A glutamate stands out on this target's surface: an acid on a helix, surrounded by greasy and aromatic neighbors. The target is a SnoaL-like domain-containing protein from Streptosporangiales, and the binder is an antibody Fv made of VH and VL. Every structure and every verdict on binding below is computed from a modeled interface, not measured.

Target sequence: MKEHMMSREVAKEPRDLSRLFFERVNAGDVGGVVELFEPDAVSRFPDGTLAVGHDQLRAAFEELVASGVEFSAVDDRPSLVNGDLAMTSRHLPIGDVPVEVARRQADGSWRWVLDWANVLTS

Starting design: VH: EVQLVESGGGLVKPGGSLRLSCAASGFTFSFARLSWVRQTPEKRLEWVATISADGEPLYFPDSVQGRFTISRDNAKNSLYLQMNSLRAEDTAVYYCARVFKWSSIRLVRSWGQGTTVTVSS VL: DIVMTQTPLSLSVTPGQPASISCKSSQSLLKSDGITNLNWYLQKPGQSPQLLIYLVSYRLSGVPDRFSGSGSGTDFTLKISRVEAEDVGVYYCLQMNPEYMTFGGGTKVEIK

Co-folded model of the target and the binder:
Amino acid sequence: MKEHMMSREVAKEPRDLSRLFFERVNAGDVGGVVELFEPDAVSRFPDGTLAVGHDQLRAAFEELVASGVEFSAVDDRPSLVNGDLAMTSRHLPIGDVPVEVARRQADGSWRWVLDWANVLTS
Amino acid sequence: EVQLVESGGGLVKPGGSLRLSCAASGFTFSFARLSWVRQTPEKRLEWVATISADGEPLYFPDSVQGRFTISRDNAKNSLYLQMNSLRAEDTAVYYCARVFKWSSIRLVRSWGQGTTVTVSS
Amino acid sequence: DIVMTQTPLSLSVTPGQPASISCKSSQSLLKSDGITNLNWYLQKPGQSPQLLIYLVSYRLSGVPDRFSGSGSGTDFTLKISRVEAEDVGVYYCLQMNPEYMTFGGGTKVEIK
Repeated sequence: MKEHMMSREVAKEPRDLSRLFFERVNAGDVGGVVELFEPDAVSRFPDGTLAVGHDQLRAAFEELVASGVEFSAVDDRPSLVNGDLAMTSRHLPIGDVPVEVARRQADGSWRWVLDWANVLTS
Repeated sequence: EVQLVESGGGLVKPGGSLRLSCAASGFTFSFARLSWVRQTPEKRLEWVATISADGEPLYFPDSVQGRFTISRDNAKNSLYLQMNSLRAEDTAVYYCARVFKWSSIRLVRSWGQGTTVTVSS
Repeated sequence: DIVMTQTPLSLSVTPGQPASISCKSSQSLLKSDGITNLNWYLQKPGQSPQLLIYLVSYRLSGVPDRFSGSGSGTDFTLKISRVEAEDVGVYYCLQMNPEYMTFGGGTKVEIK
């Protein structure tokens, strides 16, 4: 618990991650977006840029929020779950297909550990 | 709170040189793609150059190629434009710009206030 | 090289009346992925340009809904349904493909 007594909603299932991500991006809640990722998570953004860890992720999501670009809510494909690991994915309206790996945390919530924001591009 | 502040403009004779600077704050500079865009006295906007986050120049239009050099110093949060062999048609307000790139989306999202370059005999 | 042609060069509008600005490209801006990076900017007097519309028709968050963009291929339009005093300035279209930027020549909008 970092900022006040009420914590943000945690992802109770892997599919909650994308819903929370887009809600928090559209609300401008960069800190809440970053909390959906493990501290050492690695993201390959749609432009091919790598962000490693929370500091670089925060910088990228500050850019996304500041851009004023908004995303519609999009339902996930069925997650693939094996123990404490899950793969999540969806088809975004702009044509991107992000694929992520999520890991179960000690409190039972889920966070992304790997993020390939558009697997349709090399 | 994003700020881009250009400096280094002035009056210079044809054939001369100037170095423009842009001090950036309010975002993680080392992650950003940056450009110079100029506005002529006729109010036309013209792209000058773009540099990647890691310092690779990405493009120069024919009008400035071989005369201008774009560079950055991520430790100082600064973008530079070295302008050599200046011509009267280089007279413009020069803007520092932050380029947003996300998937296929491209837009110039943040602009500085500009610095004026006048090339005149 | 892509040339962007903007018309009219200037527009004098009675407050509350509509305005329409055309931007035409010398070649199609439709990419193979179906995306068109055609954006609209307003430069108010004494200010830097500010983004209004991206991807032809998407309003940036905070832009009034009286602004709308449309078009495809080579022909694009910015409409202001009811011009207000704060809408005065010079409007520019911009294409990016992929890193190459080309601006339209600008359309000055004034209140008469």

Numbering runs sequentially along each chain. The glutamate is E63 of the target, and in the starting model R98 of VH forms a salt bridge with it. Nearby lie the target's hydrophobic residues F45, L64 and F71, and two more acids, D47 and D96. Most of the contacts come from VH. The starting design is the first baseline.

## Trial 1

Does the VH mutation F31A/F100S tend to improve or spoil binding to the target? In the baseline, F31 in CDR-H1 packs against target T49, A51 and A60, while F100 in CDR-H3 covers L64, S67 and V69.

Prediction: It tends to spoil it, by a large margin, and the baseline stays. The variant has no reliably placed interface, so its new contacts can't be read. A likely reason is that both mutations remove aromatic surface from a hydrophobic site, though the pair doesn't show which loss matters more.

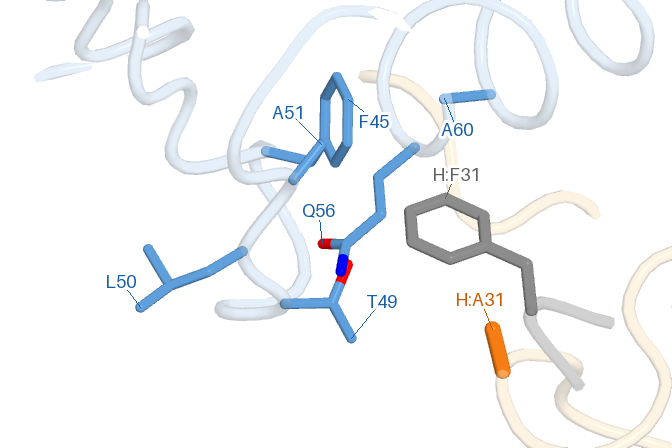
VH F31A beside target residues T49, A51 and A60, with the old side chain gray, the new one orange and the target blue. Dashes in these pictures mark polar contacts in a single prediction; the discussion ignores those that don't recur across predictions.

## Trial 2

What does VH F31W/S103R/R109L do to binding? F31 sits as before. In CDR-H3, S103 hydrogen-bonds to target D96, and R109 packs on S67 and hydrogen-bonds to the backbone of A66 and S67.

Prediction: It impairs binding badly, and the baseline stays. Again the model settles on no dependable placement. Tryptophan is bulkier than phenylalanine and may not fit where F31 sits, but three mutations arrive together and none can be singled out.

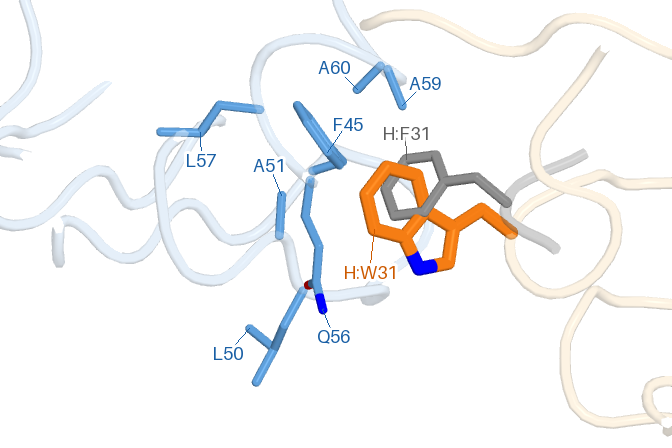
VH F31W beside target residues F45, A51, Q56 and A60.

## Trial 3

Does VH S52T/R106L with VL D33V disrupt the antibody's association with the target? None of the three old residues, in CDR-H2, CDR-H3 and CDR-L1 respectively, holds a steady contact.

Prediction: No, association is promoted, and this design becomes the baseline. The new residues make no steady contacts either, and elsewhere VH K101 loses D47 and W102 loses F71. The contacts don't explain the gain.

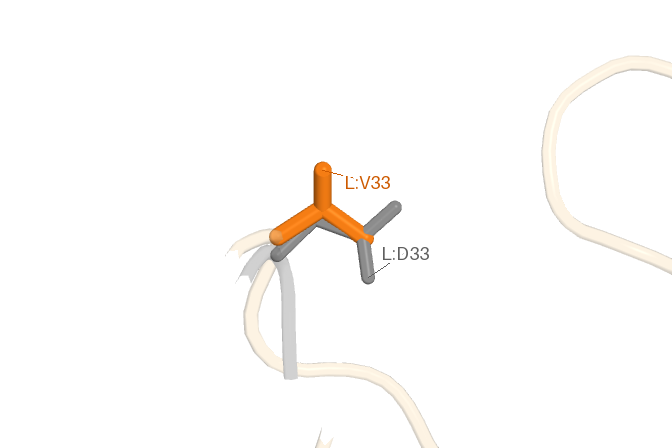
VL D33V, with no target residue close enough to be drawn.

## Trial 4

Does VH S103E with VL K31Q tend to improve or spoil binding? S103 packs on target P46 and hydrogen-bonds to D96; K31, in CDR-L1, has no steady contact.

Prediction: It tends to spoil it, by a large margin, so the baseline stays. E103 now packs on I94, D96 and A117, while Q31 touches nothing steadily. The likely problem is charge, since E103 brings a second acid close to D96.

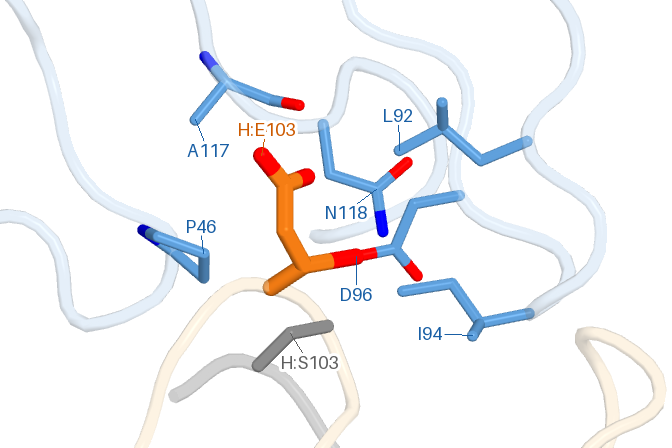
VH S103E beside target residues P46, I94, D96 and A117.

## Trial 5

What does VH S30W/A32F do to binding? Both old residues are small, sit in CDR-H1 and have no steady target contact.

Prediction: It enhances binding, and the pair joins the baseline. W30 packs on F45, T49 and A51, with a backbone hydrogen bond to T49, and F32 packs on E63. The whole pose shifts: T28 now packs on and hydrogen-bonds to E63, while S103 loses P46 and D96. The added aromatic surface probably helps, though the two mutations aren't separated.

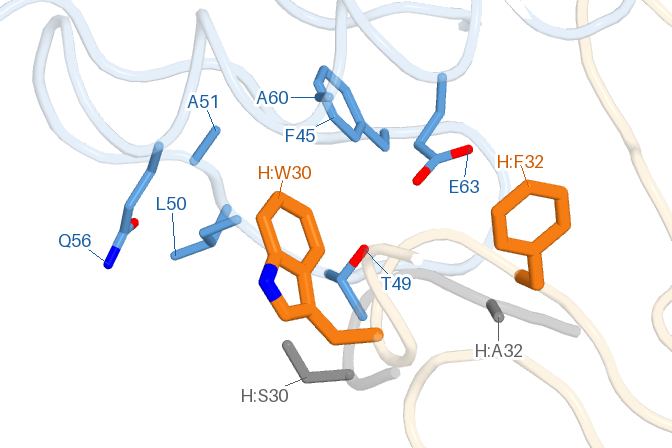
VH S30W/A32F beside target residues F45, T49, A51 and E63, with the old binder laid onto the new pose.

## Trial 6

Does VH D54Q disrupt the association? D54, in CDR-H2, packs on target D47 and G48.

Prediction: Yes, association is disrupted, plainly though not drastically, and the baseline stays. Q54 actually gains hydrogen bonds, to T49 and to the backbone of D47 and G48. Meanwhile W30 loses its backbone hydrogen bond to T49 and its packing on A51. Those losses may outweigh the gains, but the local contacts alone would not foretell this result.

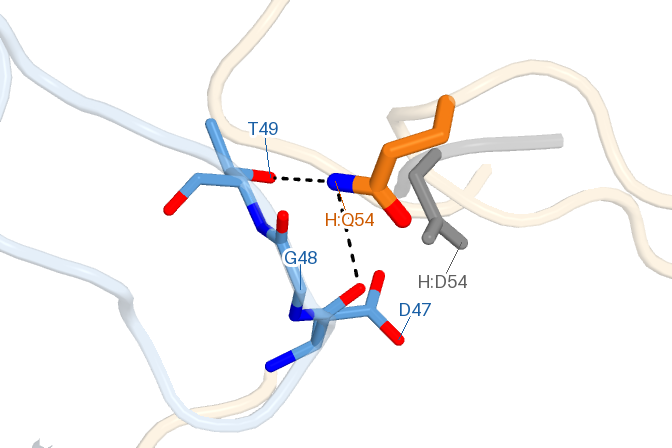
VH D54Q beside target residues D47, G48 and T49.

## Trial 7

Does VH S103E, now alone and in the shifted pose, tend to improve or spoil binding? Here S103 only grazes target L92, I94 and D96.

Prediction: It tends to improve it, and E103 enters the baseline. In this pose E103 packs on F22 and L92, and R33 of VH gains contact with D47. The same mutation belonged to a failing pair in trial 4; a likely difference is that the acid no longer packs against D96.

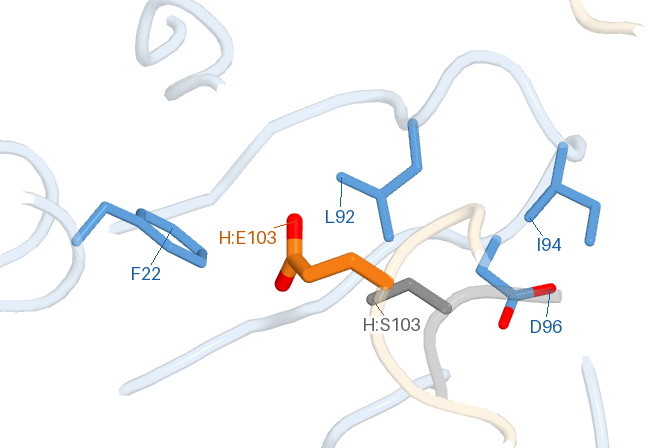
VH S103E beside target residues F22, L92, I94 and D96.

## Trial 8

What does VH W30G/S104G do to binding? W30 packs on target F45, T49 and A60 and makes a backbone hydrogen bond to T49. S104, in CDR-H3, packs on I94 and uses its side chain to hydrogen-bond to that residue's backbone.

Prediction: It impairs binding severely, and the baseline stays. No trustworthy interface remains to inspect. Glycine has no side chain to replace either the indole or the hydroxyl, which probably accounts for the drop, but the shares can't be divided.

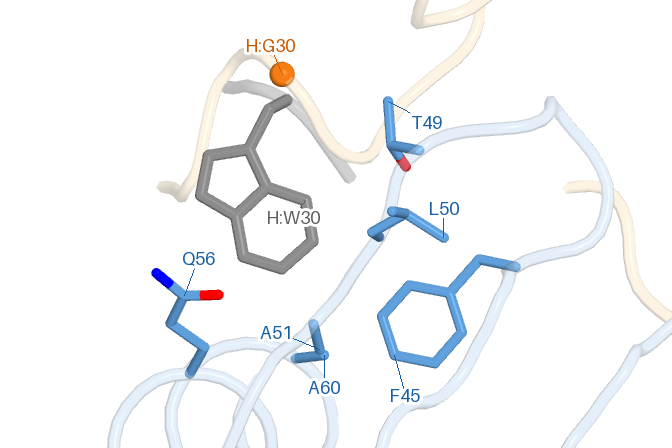
VH W30G beside target residues F45, T49, A51 and A60, with the variant laid onto the earlier design's pose.

## Trial 9

Does VH F32Y/E103N disrupt the association? F32 packs on target E63, and E103 packs on F22 and L92.

Prediction: Yes, association is disrupted, to a plain degree, and the baseline stays. Y32 keeps its packing and adds a hydrogen bond to E63. N103 touches L92, I94 and D96 but loses F22. The shorter side chain at 103 may be the weak point, though the pair leaves this open.

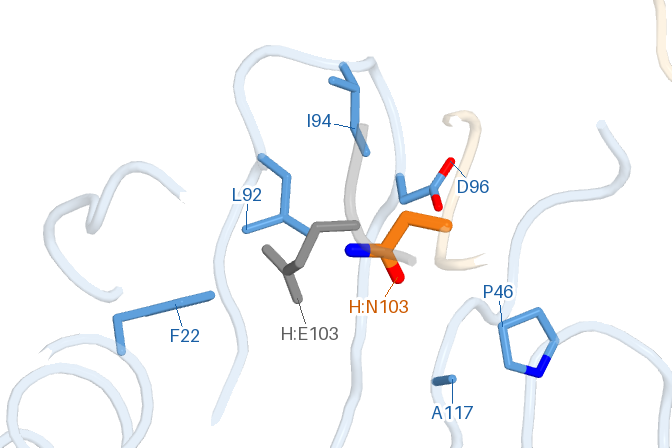
VH E103N beside target residues F22, L92, I94 and D96.

## Trial 10

Does VH K101Y/W102F tend to improve or spoil binding? Both residues are in CDR-H3. K101 forms a salt bridge with target D96, and W102 packs on F21, F45, P46, F61, L64 and F71.

Prediction: It tends to improve it, and the pair joins the baseline. Y101 packs on P46 and hydrogen-bonds to D96; F102 keeps F21, F45, L64 and F71. E103 also gains a salt bridge with R90. Tyrosine plausibly suits a spot that offers both a proline and an acid, but the credit belongs to the pair.

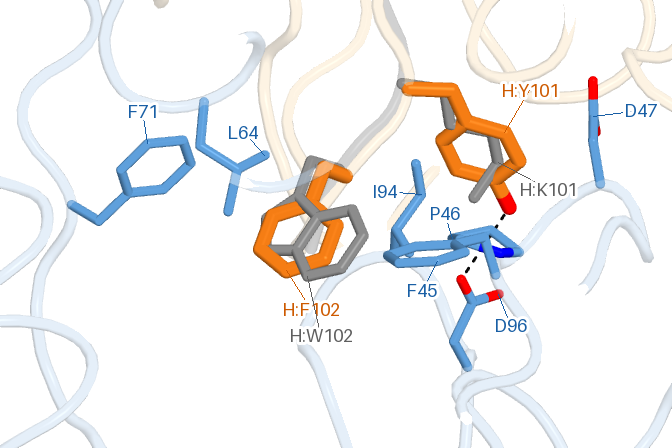
VH K101Y/W102F beside target residues F45, P46, L64, F71 and D96.

## Trial 11

What does VH T28D/R33V/S104L do to binding? T28 packs on target A59 and E63 and hydrogen-bonds to both. R33 forms a salt bridge with D47, and S104 hydrogen-bonds to the backbone of I94.

Prediction: It impairs binding severely, and the baseline stays. The model gives no firm placement. Charge is a likely cause, as D28 would put an acid near E63 and V33 cannot pair with D47, but the three effects are not separated.

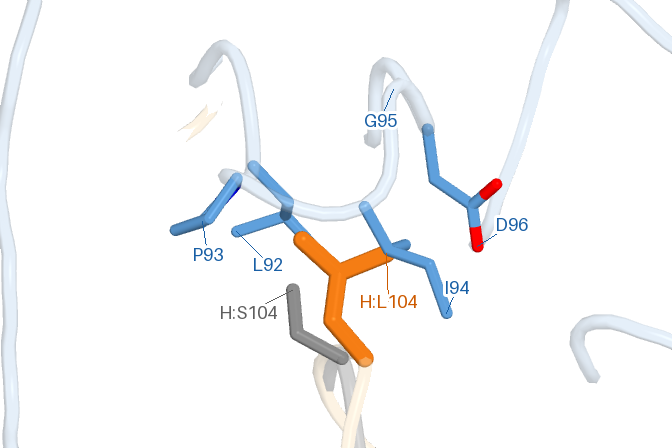
VH S104L beside target residues P93, I94 and D96, with the variant laid onto the earlier design's pose.

## Trial 12

Does VH R109Q with VL S61A disrupt the association? R109 packs on target S67 and hydrogen-bonds to its backbone; S61, in CDR-L2, packs on G68.

Prediction: No, association is essentially unaffected, and the baseline stays. Q109 still packs on S67 without the hydrogen bond, and A61 scarcely meets G68. These contacts at the edge probably contribute little.

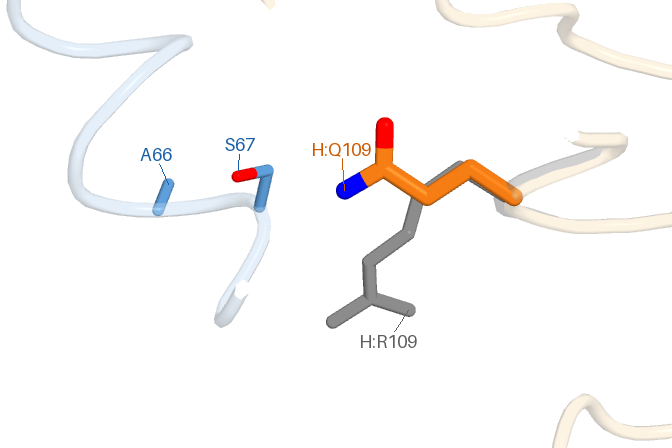
VH R109Q beside target residues A66 and S67.

## Trial 13

Does VH A53H tend to improve or spoil binding? A53, in CDR-H2, packs on target D47 and makes a backbone hydrogen bond to it.

Prediction: It tends to spoil it, by a large margin, and the baseline stays. H53 keeps the backbone hydrogen bond and adds others around D47, G48 and T49, yet T28 loses A59 and W30 loses F45. The bulkier side chain may disturb neighboring CDR-H1; the new contacts themselves look favorable and don't explain the fall.

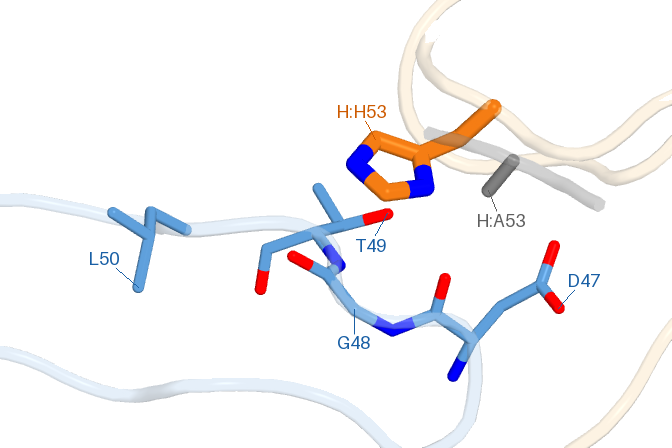
VH A53H beside target residues D47, G48 and T49.

## Trial 14

What does VH S104D/R109M do to binding? S104 packs on target I94 and hydrogen-bonds to its backbone, and R109 does the same at S67.

Prediction: It leaves binding about unchanged, so the baseline stays. D104 keeps the hydrogen bond to I94's backbone and also packs on P93; M109 keeps only its packing on S67. Retaining a polar side chain at 104 may be what preserves the interface, even as E103 loses F71 and L92.

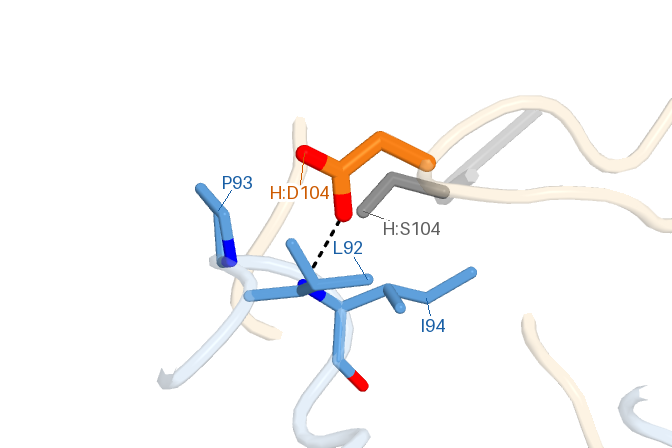
VH S104D beside target residues L92, P93 and I94.

## Trial 15

Does VH T28A with VL Y54S disrupt the association? T28 packs on target A59 and E63 and hydrogen-bonds to both. Y54, a framework residue, packs on V69 and hydrogen-bonds to the backbone of E70.

Prediction: Yes, association is strongly disrupted, and the baseline stays. A28 has no steady contact, S54 hydrogen-bonds to the backbone of S67 instead, and the pose shifts. Alanine lacks threonine's hydroxyl, a likely loss beside E63, but Y54S may share the blame.

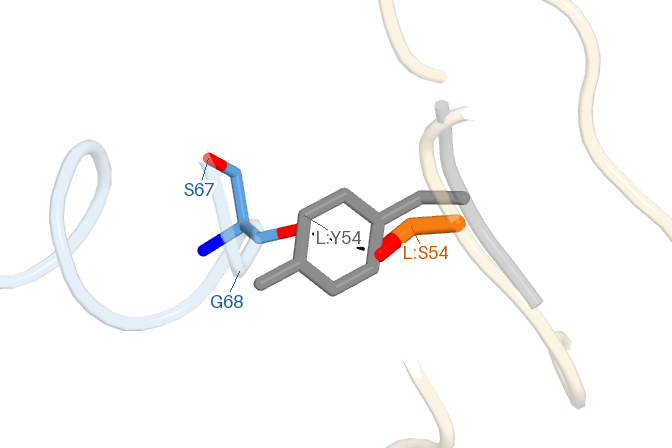
VL Y54S beside target residues S67 and G68, with the old binder laid onto the new pose.

## The final design

The best design is the one from trial 10, predicted to bind far better than the start. It carries S30W, A32F, S52T, K101Y, W102F, S103E and R106L in VH, and D33V in VL.

Final design: VH: EVQLVESGGGLVKPGGSLRLSCAASGFTFWFFRLSWVRQTPEKRLEWVATITADGEPLYFPDSVQGRFTISRDNAKNSLYLQMNSLRAEDTAVYYCARVFYFESILLVRSWGQGTTVTVSS VL: DIVMTQTPLSLSVTPGQPASISCKSSQSLLKSVGITNLNWYLQKPGQSPQLLIYLVSYRLSGVPDRFSGSGSGTDFTLKISRVEAEDVGVYYCLQMNPEYMTFGGGTKVEIK

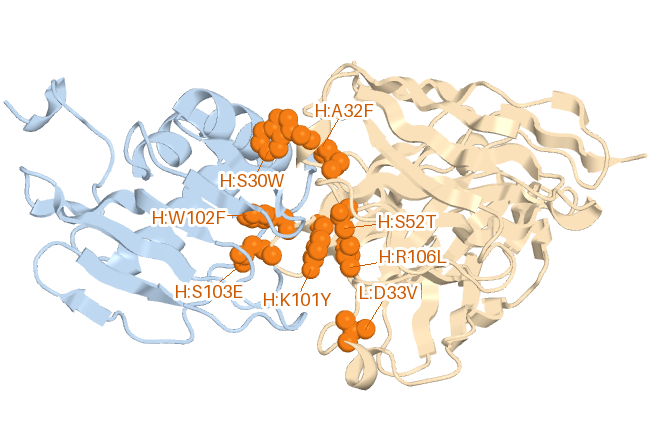
The whole final complex, with the target pale blue, the binder pale orange and the side chains that differ from the start as orange spheres.

## What this target wants from a binder

The predictions favor a VH-led interface with aromatic side chains against the target's hydrophobic patch: W30, F31 and F32 in CDR-H1, and F100 and F102 in CDR-H3. At 31, both alanine and tryptophan appear only in failing combinations, so phenylalanine is the safer choice.

Around that patch, the charges should match. R98 faces E63, R33 faces D47, and E103 faces R90. An acid at 103 is favored only where the pose turns it away from D96. Y101 serves D96 and P46 together, and T28 is best kept beside E63.

In CDR-H2, the predictions favor keeping A53 small and D54 unchanged, even though their replacements gain hydrogen bonds. At 104, a polar side chain that reaches the backbone of I94 seems useful: serine and aspartate hold up, while glycine and leucine occur only in failing combinations. Position 109 looks tolerant, since glutamine and methionine each pass in a pair with little change.

What to avoid, then, is stripping aromatic residues from the center, setting acids beside E63 or D96, and judging a mutation by its new hydrogen bonds alone.